The site on the Basidiomycota U6 snRNA-associated Sm-like protein LSm6 poses a mixed chemical problem. It is built mostly from strands, where aromatic side chains lie among charged residues and polar backbone groups, so a binder has to cover nonpolar surface while compensating the polar groups it shields from water.

Target sequence: MSSPEPQGEPQPVSGSPSEFLRNIVGKRVKVRIGSGVDYTGLLTCLDGYMNVALEQAEEWAGEVKTAAYGDCFLRGNNVLYISALEDL

Starting design, a 93-residue minibinder: SRRRLLYKIMMLMSPDQDEKAFKILRKMVQNGASREELIDAAIEFMENNGLKEAAEIMKELAKESEASGPITLPPGLDPSQQLNNLLYQLVIN

The binder meets the site through helices 1, 2 and 5 and adjoining loops. Each trial changes the template, meaning the best design so far. All structures and outcomes are computed, so they are plausible estimates and not measurements.

## Trial 1: P75I

Next to the template, the P75I variant is predicted to bind the target worse. The binder's loop proline rests against target A67 and Y69, and its backbone hydrogen-bonds to Y69. The variant cannot be placed reliably, perhaps because proline's ring holds the loop in shape. Proline stays.

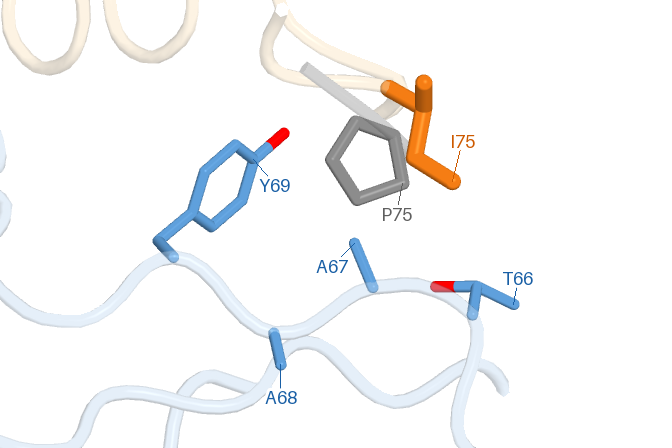
P75I near target T66, A67 and Y69, with the old side chain gray, the new one orange and target residues blue. Dashes in these pictures mark polar contacts in a single prediction; the description keeps to bonds found in a majority of the models.

## Trial 2: M10I

Computed against the template, M10I is positive for binding. Isoleucine keeps this helix 1 position's contact with target F73 and its backbone hydrogen bond to target R75, and also lies against R75. Its compact, branched shape may fit better here. Although binder S80 loses its hydrogen bond to R75 and binder Q81 loses contact with target C72, the variant becomes the template.

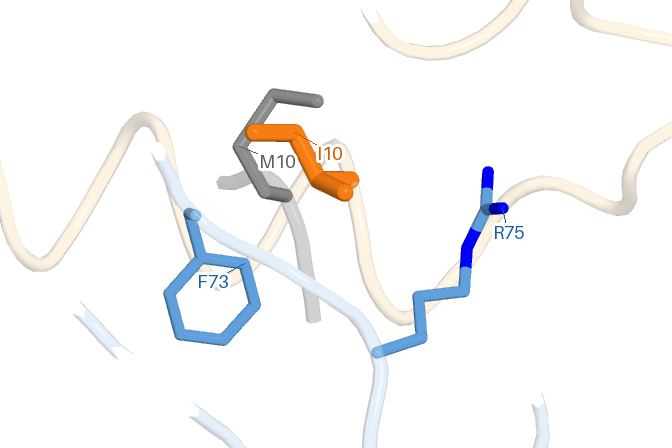
M10I beside target F73 and R75.

## Trial 3: Q81L

The Q81L variant's predicted grip on the target is looser than before. Binder Q81, in helix 5, sits among target Y39, Y69 and L74 and hydrogen-bonds to the backbone of target F73. Leucine cannot make that bond, which may explain the variant's uncertain placement. Glutamine stays.

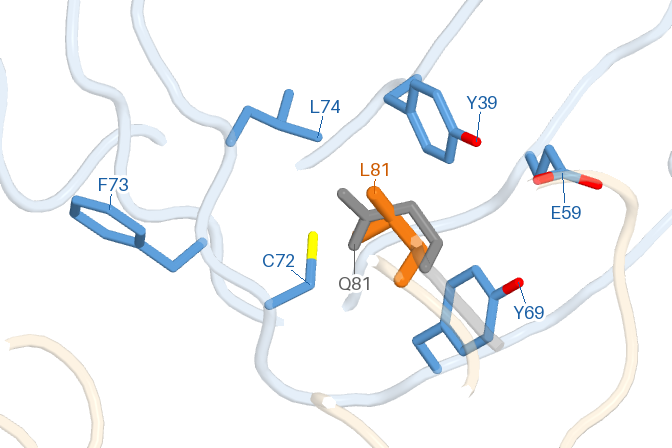
Q81L among target Y39, Y69, F73 and L74.

## Trial 4: L77Q

Following L77Q, the modelled complex is far less stable. Binder loop residue L77 leans on target T66, and its backbone hydrogen-bonds to target E59. No dependable arrangement emerges with glutamine, suggesting that a nonpolar side chain helps seat the loop. The change is dropped.

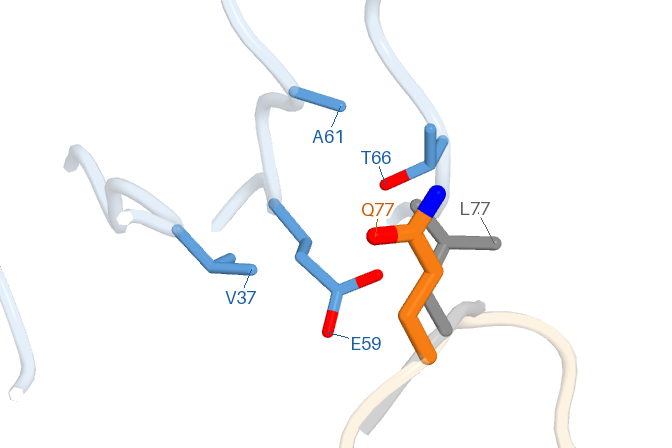
L77Q near target E59, A61 and T66.

## Trial 5: I10E+M13L

Judged against the template, I10E+M13L confers greatly diminished predicted binding. Binder I10 contacts target F73 and R75, and the backbones of I10 and loop residue M13 both hydrogen-bond to R75. The variant's position is unresolved. A charge against the aromatic ring is plausibly costly, but neither change is isolated. Both are discarded.

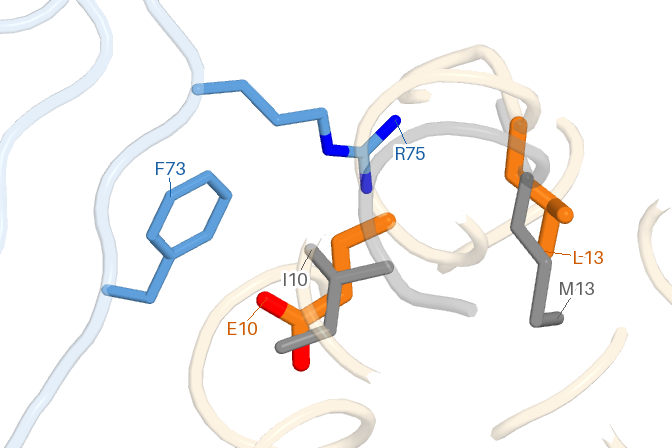
I10E+M13L beside target F73 and R75.

## Trial 6: M13D

The M13D variant is expected to bind far worse than the template. Binder M13 reaches target R75 only through its backbone, so the contacts do not explain why the variant lacks a clear binding mode. Methionine may support the loop's shape, and it is retained.

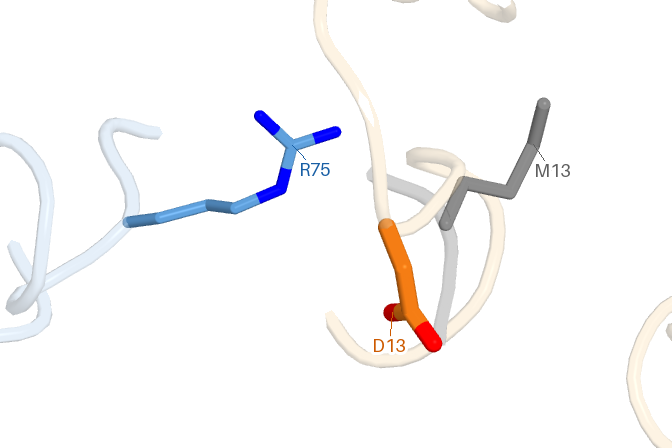
M13D near target R75, with the variant laid onto the template's pose.

## Trial 7: I10W

The computed effect of I10W is negative for binding. Tryptophan preserves the contact with target F73 and the backbone hydrogen bond to target R75, but loses isoleucine's close fit against R75. Shape seems to matter more than nonpolar bulk, and isoleucine stays.

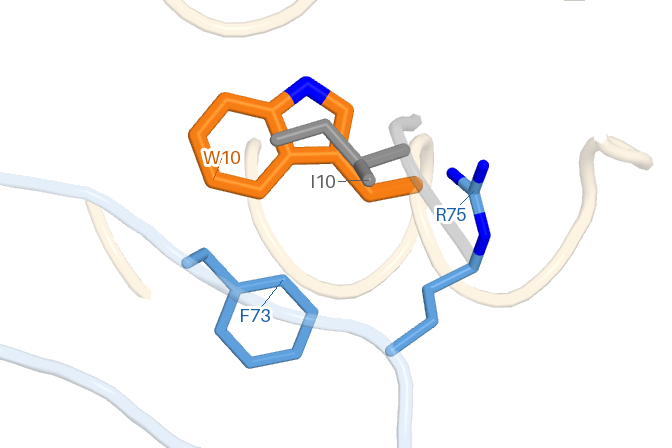
I10W beside target F73 and R75.

## Trial 8: M11L+D18Y

The M11L+D18Y variant's modelled grip is far looser than before. In the template, binder M11 in helix 1 touches target N51 and F73, while binder D18 in helix 2 forms a salt bridge with target R75. The variant has no reliable placement. Tyrosine cannot form that bridge, though this trial does not separate the changes. Neither is kept.

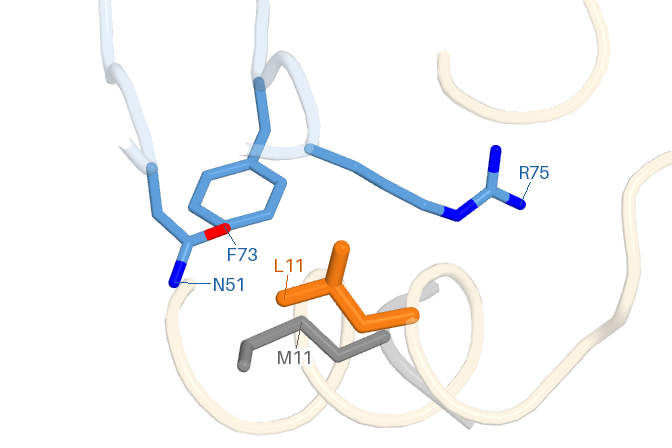
M11L near target N51, F73 and R75, with the variant laid onto the template's pose.

## Trial 9: M13R

Following M13R, the complex is predicted to be far less stable. Its geometry is uncertain, including the backbone hydrogen bond to target R75. Because aspartate also fares badly, repulsion from R75 is an incomplete explanation, and this binder loop may tolerate neither charge. The template stands.

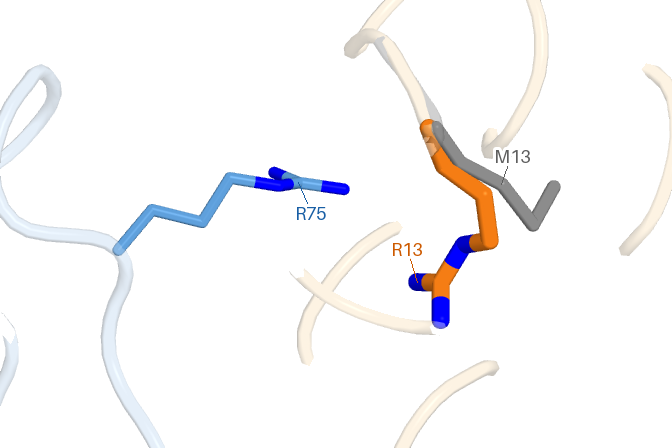
M13R near target R75, overlaid on the template's pose.

## Trial 10: D18Y

Against the template, D18Y confers much weaker predicted binding. It removes the carboxylate that pairs with target R75, and the binder finds no settled position. This change alone suffices for a loss like that in trial 8, pointing to the importance of the salt bridge. Aspartate stays.

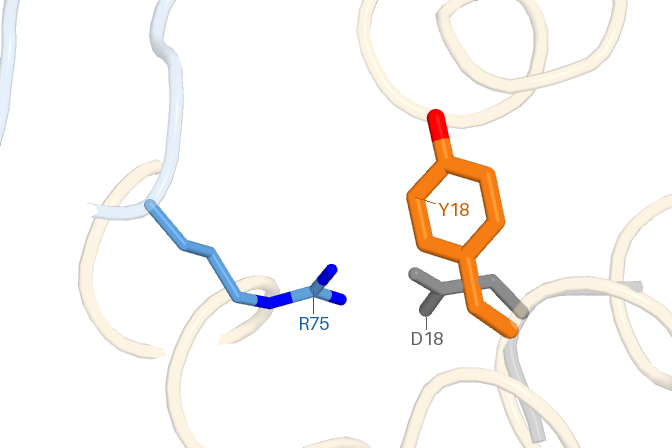
D18Y near target R75, overlaid on the template's pose.

## Trial 11: R3T+Q81I

Next to the template, the R3T+Q81I variant is predicted to bind worse. Threonine cannot keep the salt bridge from binder R3, in helix 1, to target D71, nor can isoleucine keep the hydrogen bond to the target F73 backbone. Either loss could underlie the poorly defined complex. Both changes are dropped.

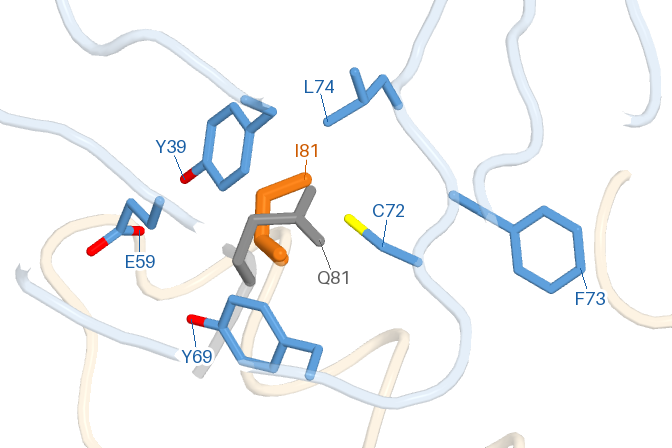
Q81I among target Y39, Y69, F73 and L74.

## Trial 12: Q81Y

Computed against the template, Q81Y is strongly negative for binding. No trustworthy placement results, and the ring may be too large for glutamine's space among target Y39, Y69 and L74. Together with leucine's result, this suggests that the position suits a slim amide able to reach the target backbone. Glutamine remains.

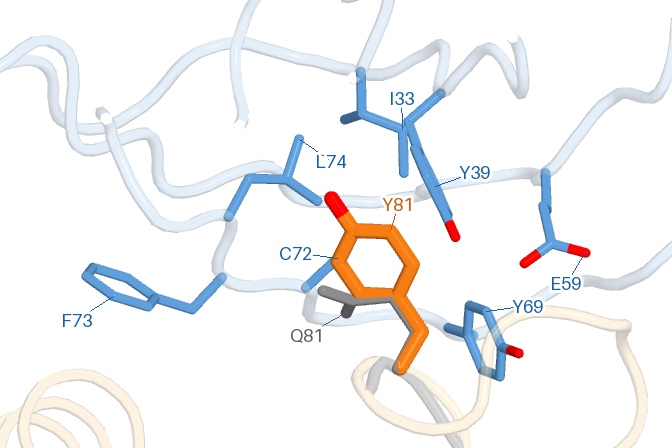
Q81Y among target Y39, Y69, F73 and L74, overlaid on the template's pose.

## Trial 13: M11L+Y88K

The M11L+Y88K variant's predicted grip is tighter than before. Binder L11 stays against target F73 but gives up target N51. In helix 5, binder Y88 only grazes target D71, whereas K88 brushes both target Y69 and D71. Binder S80 also regains its hydrogen bond to target R75. Leucine's fit or lysine's positive charge near D71 could be responsible, and both changes enter the template.

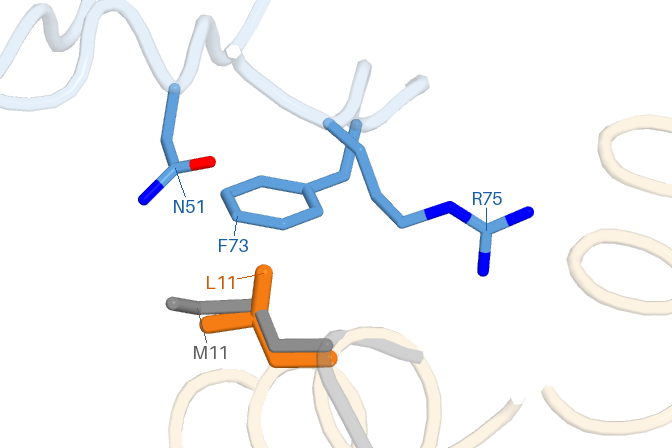
M11L near target N51, F73 and R75.

## Trial 14: P15F+G76F

Following P15F+G76F, the modelled complex is far less stable. Binder P15, in helix 2, lightly contacts target R75, and binder G76 makes a backbone-to-backbone hydrogen bond with target T66. The variant cannot be positioned with confidence. The loop may need glycine's conformational freedom, but either phenylalanine could be at fault. Neither is kept.

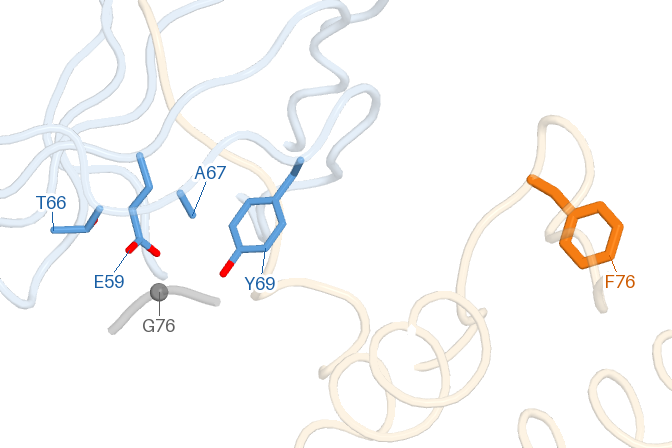
G76F near target T66, A67 and Y69, overlaid on the template's pose.

## Trial 15: N85Q

Judged against the template, N85Q confers greatly improved predicted binding. This helix 5 residue still lies against target Y69 and now hydrogen-bonds to the backbone of target D71, probably because the extra methylene extends the amide's reach. Binder Q81 regains contact with target C72, while binder G76 loses its bond to target T66. The change is carried forward.

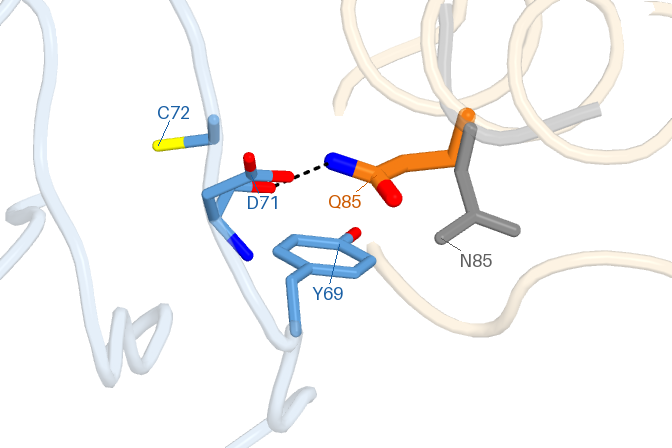
N85Q beside target Y69, D71 and C72.

## Trial 16: I10M

The I10M variant is expected to bind far worse than the template. Methionine keeps the contact with target F73 and the backbone bond to target R75, but no longer nestles against R75. Binder Q81 loses contact with target Y39, although binder R3 gains packing against target D71. As in trial 2, isoleucine's shape appears preferable, and it stays.

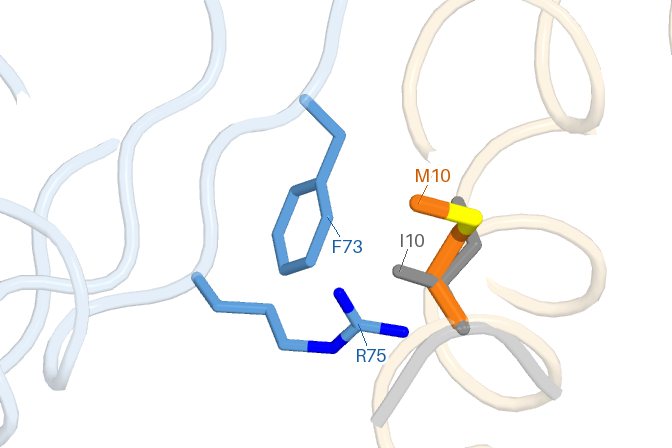
I10M beside target F73 and R75.

## Trial 17: L11M

The computed effect of L11M is negative for binding. Methionine recovers target N51 while keeping target F73, so lost contacts do not explain the result. Leucine may cost less flexibility on binding. This reversal supports a contribution from binder L11 itself, which is retained, while that of Y88K remains untested alone.

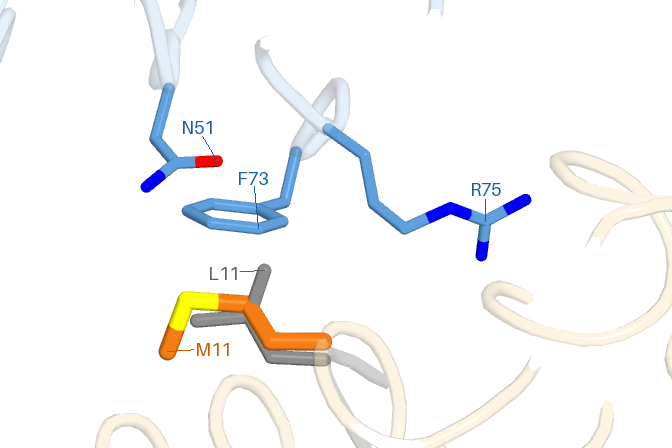
L11M near target N51, F73 and R75.

## Trial 18: P15N

The P15N variant's modelled grip is tighter than before. Where proline only skims target R75, asparagine hydrogen-bonds to target R75 and N78, so an amide seems better matched to this polar patch. The backbone bond between binder G76 and target T66 also returns. The change is kept.

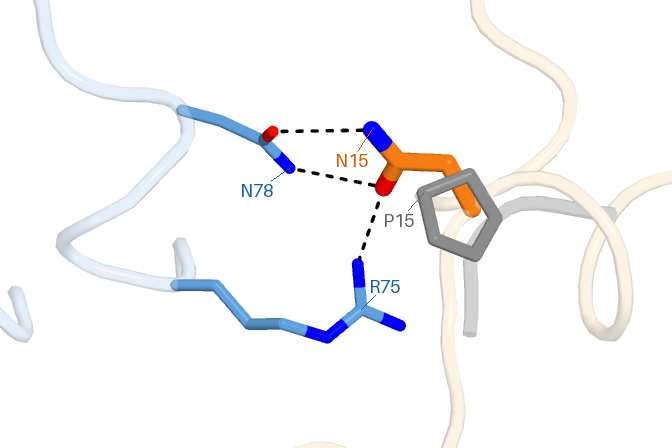
P15N beside target R75 and N78.

## What the predictions favor

The best design carries M10I+M11L+P15N+N85Q+Y88K. It is predicted to bind far better than the start, with a confidently modelled interface.

Final sequence: SRRRLLYKIILLMSNDQDEKAFKILRKMVQNGASREELIDAAIEFMENNGLKEAAEIMKELAKESEASGPITLPPGLDPSQQLNQLLKQLVIN

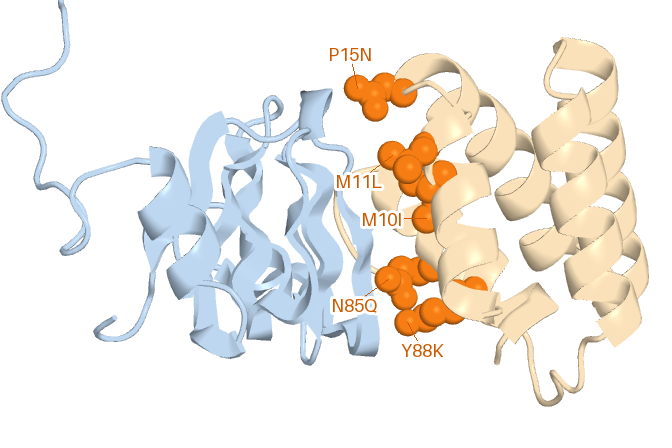
The final complex, with the target pale blue, the binder pale orange and side chains that differ from the start as orange spheres.

The predictions favor branched aliphatic side chains against target F73: isoleucine at binder position 10 and leucine at 11, alongside binder Y7. Around target R75 they favor polar partners, namely the binder's D18 carboxylate, N15 amide and M13 backbone. Along the target strand they favor glutamines at binder positions 81 and 85, which cover target Y69 and reach the backbone at F73 and D71. Binder R3 and K88 also engage target D71, though neither is tested alone. The binder's P75, G76 and L77 loop, which meets target E59, T66, A67 and Y69, is best left intact.

The predictions disfavor methionine at binder positions 10 and 11, tryptophan at 10, either charge at 13, tyrosine in place of the acid at 18, glutamine at 77, and nonpolar or aromatic replacements for the amide at 81.